The toxin HicA poses a problem of mixed chemistry: at the site considered here, hydrophobic side chains lie among basic and acidic ones, so an antibody must cover greasy surface while accommodating both kinds of charge.

The target sequence is: MSGKLPILSSKEVISILNKLGFEVIRQKGSHLFLRHGDGRCTVVPVHANKDIGRGLLKRILDEISMPRDEFLKLVK

The starting antibody Fv is: VH: QITLKESGPTLVKPTQTLTLTCTVSGFDQTFPNMNWIRQPPGKALEWLGVILVGGRKRYNAAFMSRLTITKDNSKNQVVLTMNNMDPVDTATYYCARIVALNPTDINTYWGQGTLVTVSS VL: DIQMTQSPSSLSASVGDRVTITCKASQDVFFFLAWYQQKPGKAPKLLIYDASNRATGVPDRFSGSGYGTDFTFTISSLQPEDIATYFCQQLRKLPYTFGQGTKLEIK

Modelled complex:
Amino acid sequence: MSGKLPILSSKEVISILNKLGFEVIRQKGSHLFLRHGDGRCTVVPVHANKDIGRGLLKRILDEISMPRDEFLKLVK
Amino acid sequence: QITLKESGPTLVKPTQTLTLTCTVSGFDQTFPNMNWIRQPPGKALEWLGVILVGGRKRYNAAFMSRLTITKDNSKNQVVLTMNNMDPVDTATYYCARIVALNPTDINTYWGQGTLVTVSS
Amino acid sequence: DIQMTQSPSSLSASVGDRVTITCKASQDVFFFLAWYQQKPGKAPKLLIYDASNRATGVPDRFSGSGYGTDFTFTISSLQPEDIATYFCQQLRKLPYTFGQGTKLEIK
Repeated sequence: MSGKLPILSSKEVISILNKLGFEVIRQKGSHLFLRHGDGRCTVVPVHANKDIGRGLLKRILDEISMPRDEFLKLVK
Repeated sequence: QITLKESGPTLVKPTQTLTLTCTVSGFDQTFPNMNWIRQPPGKALEWLGVILVGGRKRYNAAFMSRLTITKDNSKNQVVLTMNNMDPVDTATYYCARIVALNPTDINTYWGQGTLVTVSS
Repeated sequence: DIQMTQSPSSLSASVGDRVTITCKASQDVFFFLAWYQQKPGKAPKLLIYDASNRATGVPDRFSGSGYGTDFTFTISSLQPEDIATYFCQQLRKLPYTFGQGTKLEIK
């Protein structure tokens, strides 16, 4: 049985990425680009008062090589 | 001063297992993410896989059935193991850190490479 | 996997010429693209990161541009020491794929 990924705000997703060592390196339109010192990258769309859906969060976790189970520990 | 050096055999027979070691020095605390990349003679570079700081591994799907990357933090070494070698696997093998350290100053580090020939 | 296609495969030019090499990605890589120089028997050397930023110590004659899927690498005035093979690499998604290379020769 797989656990459900949460629905999080863009601010919450960025905050978790910051704790994981990702820094914003650029913004272009509604997209924030983040990079870890080890070169892993991801893109987070930022819209005021909008949440990141589960599908997009799954894609972000895959881009940063973060297993669901480890990610869920960070949310709690 | 960061340095990377590949070591291991230069000649392997078909079906044998290749083991290459990358020795890493010049990092203060955290053993960096280490990539393995190869280049067949006269051909493009091929990314094989990476081992991350936390020990998690990611492999190129084309090689993942034969490929294992491990690390030994006590020796500052990353080890590539590739099973069932074939003459088409003849290539120069590199260990490398191919990523930026910060947005204003980027440093990548490649080992010198070691040519591995696979032949009878 | 994201495929990286370079053009041309080889190129011959004179000292002082402007040289342009292109790289196309099969999927959007935004600006997560690097350019490398590789001389025979040597490891690749990073020239450009994030599509347009020169790496430390890289001469001004080397530049890059592009975003998304279409990227250009330029040598503004070719020097004799620039004889090499040049590669692009996308850094958006694993596996971090490389272009097939452009061999540059001096006439």

Numbering is sequential along each chain. Antibody residues are marked heavy or light, and all others belong to HicA. Every structure and outcome here comes from computation, not from measurement.

In the starting design, heavy R58 in CDR-H2 forms a salt bridge with D62 and a hydrogen bond with S65, while light F31 in CDR-L1 rests against I25, R26 and F33. What do heavy R58I and light F31Y do to the interaction? Nothing notable is predicted, and the start remains the current lead. The isoleucine only lies against S65, and the tyrosine keeps R26 and F33 but loses I25. The D62 salt bridge appears dispensable here.

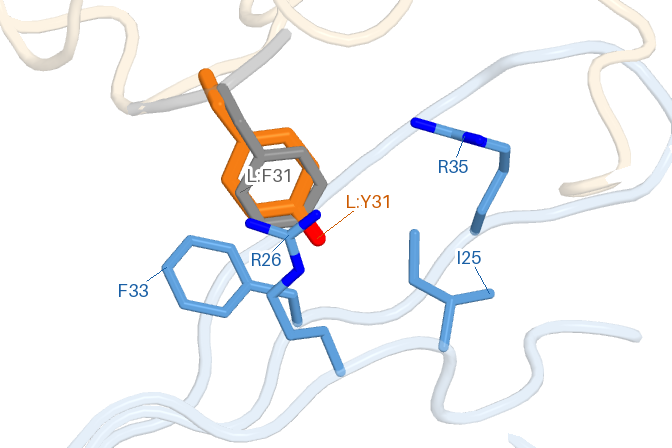
Light F31Y is shown with target I25, R26, F33 and R35, with the old side chain gray, the new one orange and target residues blue. In every panel, a dashed line is a polar contact in that particular model; some don't hold up in repeat predictions, and the text doesn't count them.

Heavy R97 in CDR-H3 has no lasting target contact. Does heavy R97Q, together with heavy R58S beside D62 and S65, impair binding? No, predicted binding is left intact, and the lead stands. Neither new residue holds the target, again suggesting that heavy R58 can be spared.

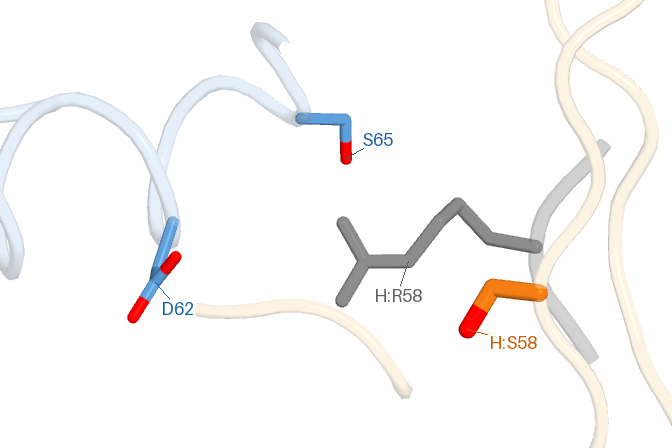
Heavy R58S is shown with target D62 and S65.

Heavy A100 in CDR-H3 lies against R35, and light L94 in CDR-L3 grazes S65. What is the expected effect of heavy A100S with light L94F? They are expected to enhance binding, and both are carried forward. The serine has no steady partner, and the phenylalanine only brushes R40, E63 and S65. Heavy P32 and heavy V53 settle against D38, which loses a hydrogen bond to heavy N33. These contacts do not clearly explain the gain or single out either replacement.

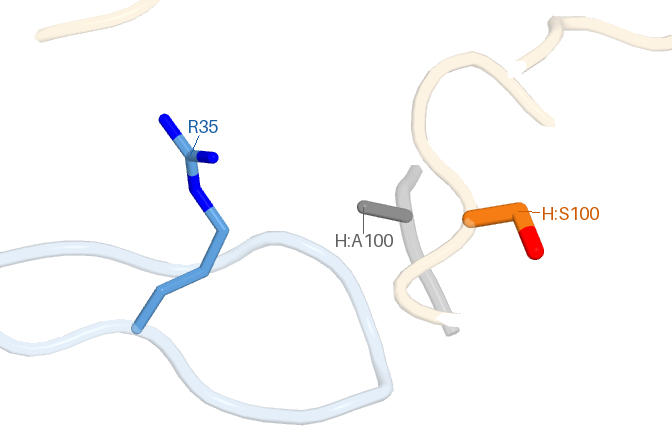
Heavy A100S is shown with target R35.

Light R92 in CDR-L3 pairs with helix residue E63 near the like-charged R59, while heavy R58 holds D62 and S65. Is the variant with heavy R58N and light R92Q stronger or weaker than the current lead? It is predicted to be much weaker, with no reliable binding pose. Since heavy R58 tolerates other replacements, losing the E63 salt bridge is the likelier cause.

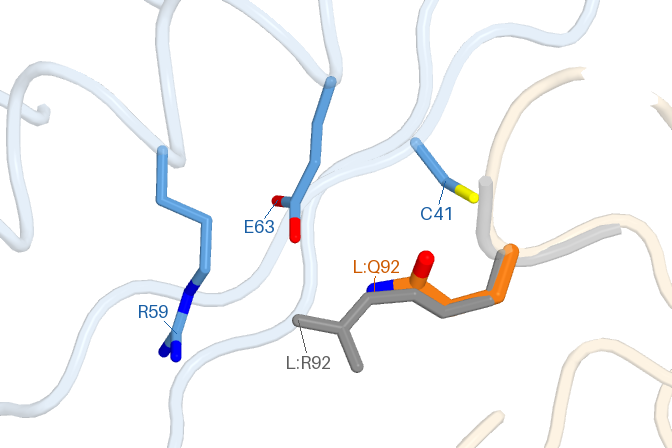
Light R92Q, laid onto the earlier design's pose, is shown with target C41, R59 and E63.

Heavy G55 in CDR-H2 makes no persistent contact. Would passing over heavy G55D mean missing a better binder? Yes, it is predicted to bind better and joins the lead. The aspartate also finds no partner, but heavy S100 now meets R35 and G37, bonding backbone to backbone with the latter, while D38 loses contacts with heavy P32, heavy N33 and heavy V53. The benefit may be indirect, through loop positioning.

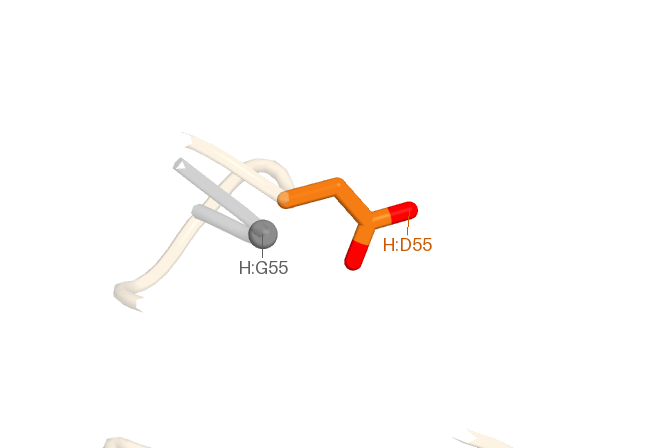
Heavy G55D is shown with no target residue near enough to draw.

Heavy T104 in CDR-H3 leans on strand residue I25. Is complex formation favoured or disfavoured by heavy T104H? Neither, by prediction, so the lead is unchanged. The histidine keeps that contact and adds a hydrogen bond to the I25 backbone, which perhaps only repays the cost of displacing water.

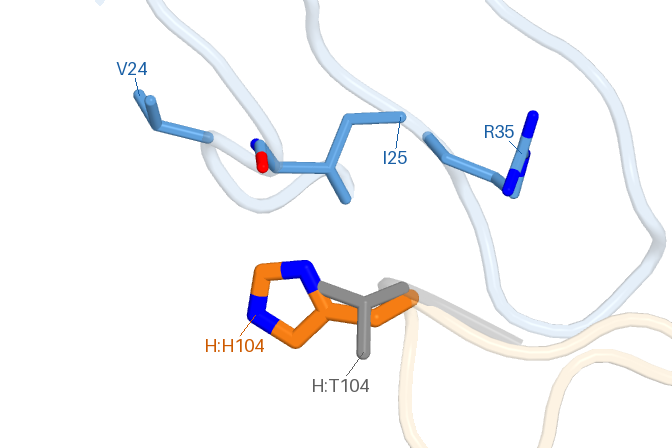
Heavy T104H is shown with target V24, I25 and R35.

Heavy L52 in CDR-H2 sits against R40. What does heavy L52K do to the interaction? It greatly loosens the modelled interaction, leaving no dependable pose. Leucine can lie along an arginine's hydrocarbon stem, whereas lysine probably brings a repelling positive charge.

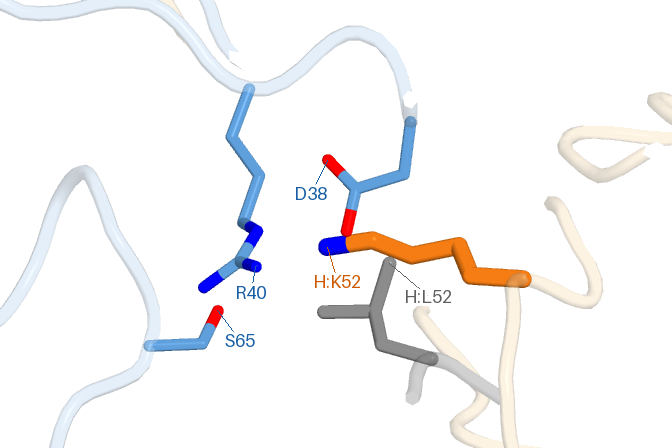
Heavy L52K is shown with target D38, R40 and S65.

Heavy R56 in CDR-H2 lies near R40, bonds to the S65 backbone and pairs with E70, as light R92 does with E63. Do heavy R56T and light R92N impair binding? Yes, predicted binding is severely impaired, and the pose becomes uncertain. Short neutral side chains presumably cannot replace the salt bridges to these helical glutamates, though this round cannot apportion the loss.

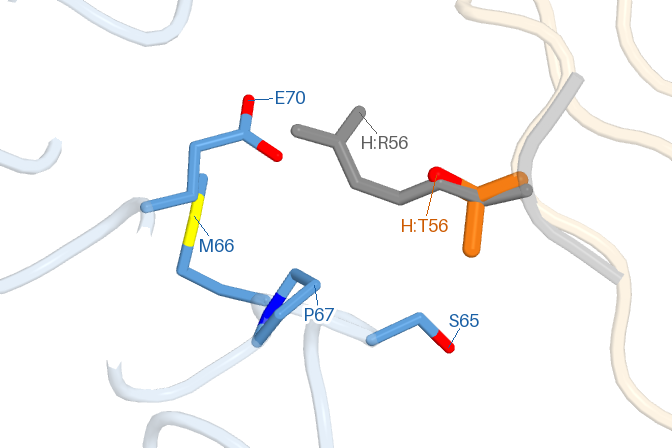
Heavy R56T, laid onto the earlier design's pose, is shown with target S65, M66, P67 and E70.

Light F31 covers I25, R26 and F33 on the target's strands. What is the expected effect of light F31W? It is expected to diminish binding sharply. The tryptophan trades I25 for K28, heavy S100 leaves R35, and heavy P32 and heavy N33 return to D38. Tyrosine also loses I25 in an earlier paired replacement without evident cost, so the bulkier ring is a likelier cause than that lost contact alone.

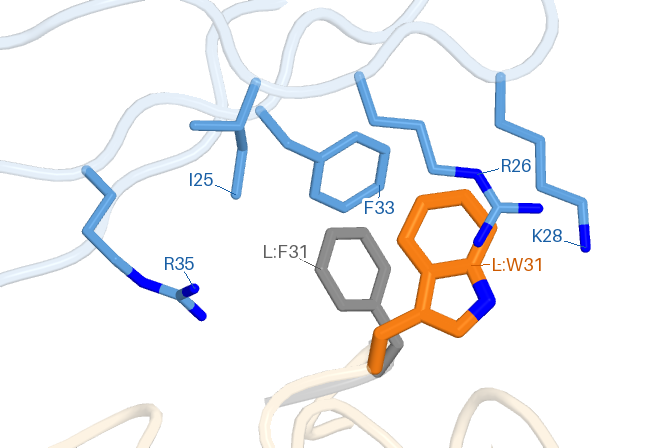
Light F31W is shown with target I25, R26, K28, F33 and R35.

Heavy I106 in CDR-H3 touches R35, and light F30 in CDR-L1 covers F33 and V43. Is the variant with heavy I106W and light F30Q stronger or weaker than the current lead? It is computed to be far weaker and cannot be placed with confidence. Glutamine may suit the hydrophobic patch poorly, tryptophan may crowd R35, or both.

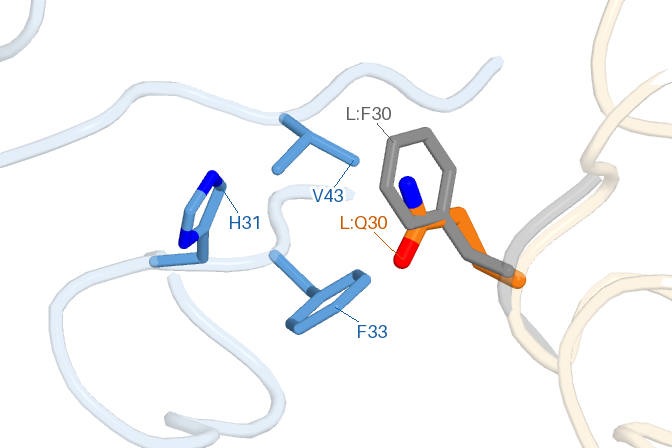
Light F30Q is shown with target H31, F33 and V43.

Heavy P103 in CDR-H3 rests on E23 and I25, and its backbone bonds to R35, which heavy I106 also touches. Would passing over heavy P103A with heavy I106D mean missing a better binder? No, predicted binding declines steeply. Neither new residue keeps a contact, and heavy S100 releases R35 and G37, although heavy L101 reaches R35. The aspartate gains no salt bridge, suggesting that loop shape and nonpolar packing matter more here than an added opposite charge.

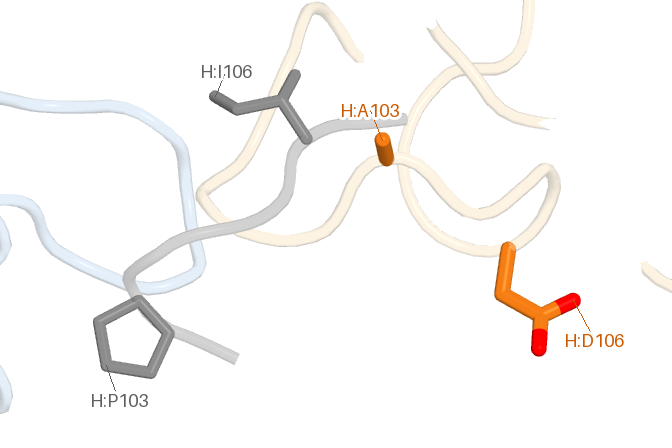
Heavy P103A and heavy I106D are shown with the old binder laid onto the new pose and no target residue near enough to draw.

Heavy S100 touches R35 and bonds to the G37 backbone, while heavy T104 meets I25. Is complex formation favoured or disfavoured by heavy S100Y with heavy T104M? It is disfavoured in the prediction. The tyrosine keeps R35 but loses G37, the methionine leaves I25, and heavy P103 loses its bond to R35 as other heavy-chain residues meet D38. A large ring may fit poorly beside G37, though the methionine could share the blame.

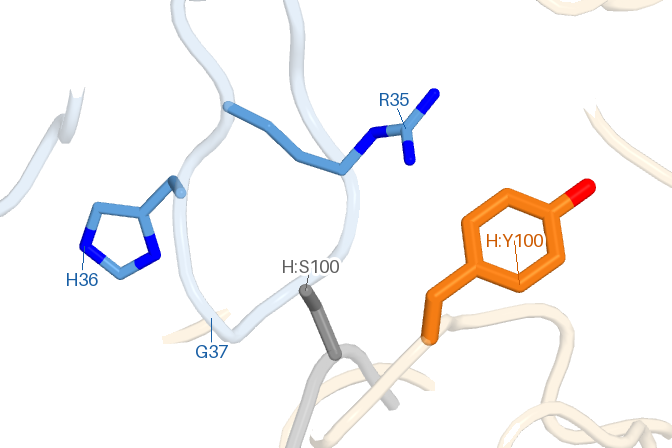
Heavy S100Y is shown with target R35, H36 and G37.

Light F32 in CDR-L1 lies over F33 and C41. What does light F32P, with heavy S100I beside R35 and G37, do to the interaction? The pair loosens the modelled interaction. The proline only skims R35 and C41, and the isoleucine makes a backbone hydrogen bond to R35 but gives up G37. Heavy P103 and heavy I106 also lose contacts with R35. Both the missing aromatic cover and a disturbed CDR-H3 plausibly contribute.

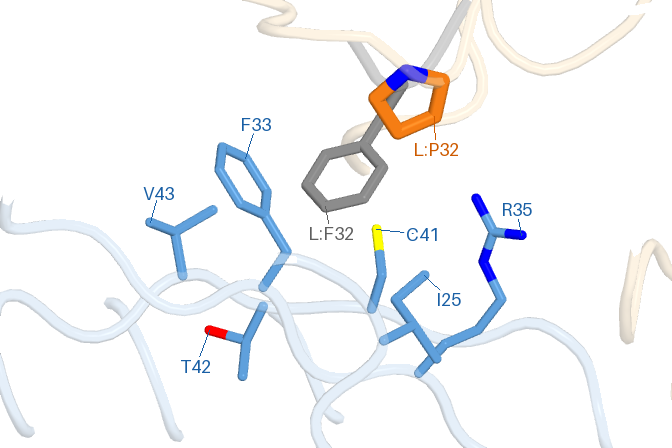
Light F32P is shown with target I25, F33, R35, C41, T42 and V43.

Heavy L52 touches R40, and heavy R56 engages S65 and E70. Do heavy L52S and heavy R56Y impair binding? Yes, predicted binding falls greatly, and the pose shifts. The serine has no stable contact, and the tyrosine stays against S65 without the arginine's hydrogen bond or salt bridge. CDR-H2 probably loses its anchorage.

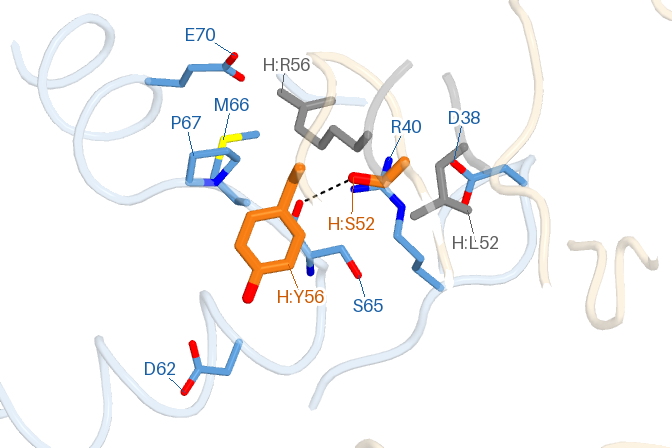
Heavy R56Y and heavy L52S are shown with target D38, R40, D62, S65, M66, P67 and E70.

Heavy F31 in CDR-H1 rests on G37, while light F32 covers F33 and C41. What is the expected effect of heavy F31M with light F32L? They are expected to diminish binding markedly, and no trustworthy pose emerges. Both replacements remain hydrophobic, so a flat aromatic shape seems to matter at one position or both.

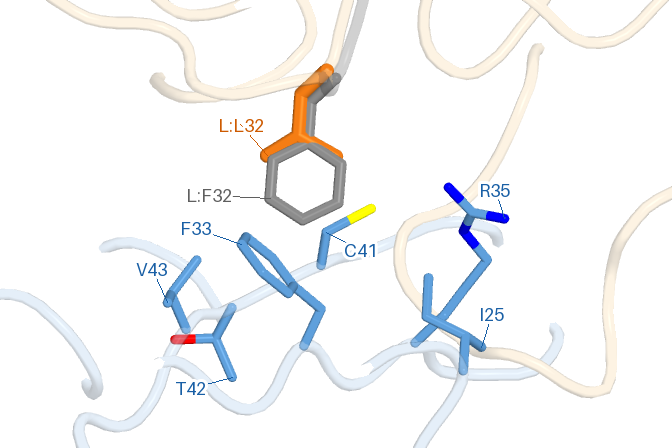
Light F32L, laid onto the earlier design's pose, is shown with target I25, F33, R35, C41, T42 and V43.

Light Y96 in CDR-L3 hardly reaches G39 and R40, and heavy T104 touches I25. Is the variant with heavy T104H and light Y96W stronger or weaker than the current lead? It is predicted to be stronger, and both replacements are kept. The histidine stays on I25, while the tryptophan settles against G39. Because heavy T104H alone changes little, the gain likely comes from the broader ring covering the glycine backbone, alone or with help from the histidine.

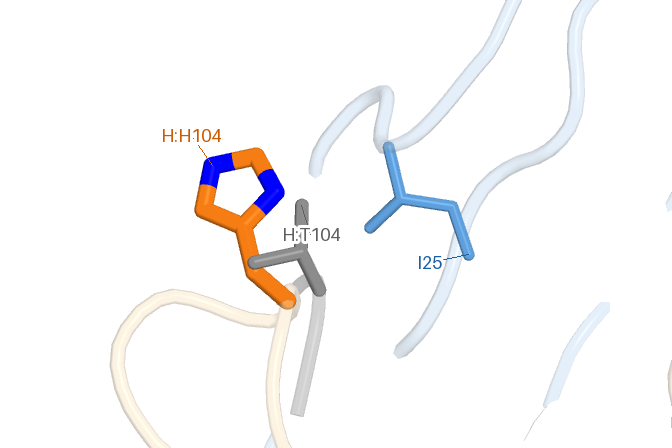
Heavy T104H is shown with target I25.

The best design overall carries heavy G55D, heavy A100S, heavy T104H, light L94F and light Y96W. It is predicted to bind far better than the start, with a confidently modelled interface.

Its sequence is: VH: QITLKESGPTLVKPTQTLTLTCTVSGFDQTFPNMNWIRQPPGKALEWLGVILVGDRKRYNAAFMSRLTITKDNSKNQVVLTMNNMDPVDTATYYCARIVSLNPHDINTYWGQGTLVTVSS VL: DIQMTQSPSSLSASVGDRVTITCKASQDVFFFLAWYQQKPGKAPKLLIYDASNRATGVPDRFSGSGYGTDFTFTISSLQPEDIATYFCQQLRKFPWTFGQGTKLEIK

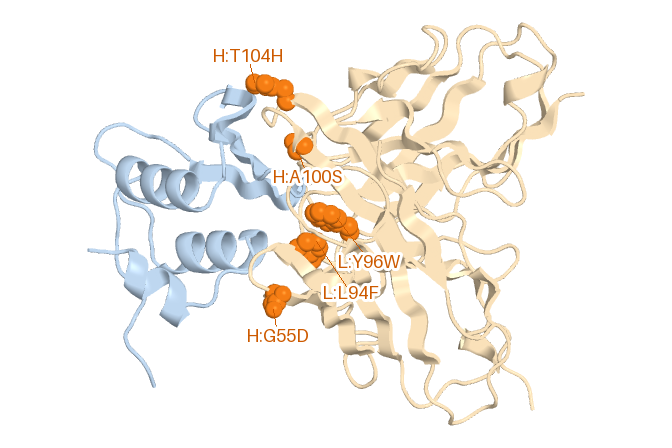
The whole final complex is shown with the target pale blue, the binder pale orange and side chains that differ from the start as orange spheres.

On HicA's strands, the predictions favour phenylalanines at light 30, 31 and 32 around F33, with heavy P103 and heavy I106 helping to enclose R35 while light D50 supplies its countercharge. Along the loop from G37 to R40, they favour a small serine at heavy 100, leucine at heavy 52, and rings at heavy 31, light 94 and light 96. Aspartate at heavy 55 seems to help indirectly. At the helices, they favour heavy R56 and light R92 opposite E70 and E63, whereas heavy 58 appears more forgiving.

Several of these preferences rest on paired replacements. With that caution, the predictions argue against lysine beside R40, tryptophan at light 31, bulk at heavy 100, and stripping away the aromatic cover or the salt bridges to the helical glutamates.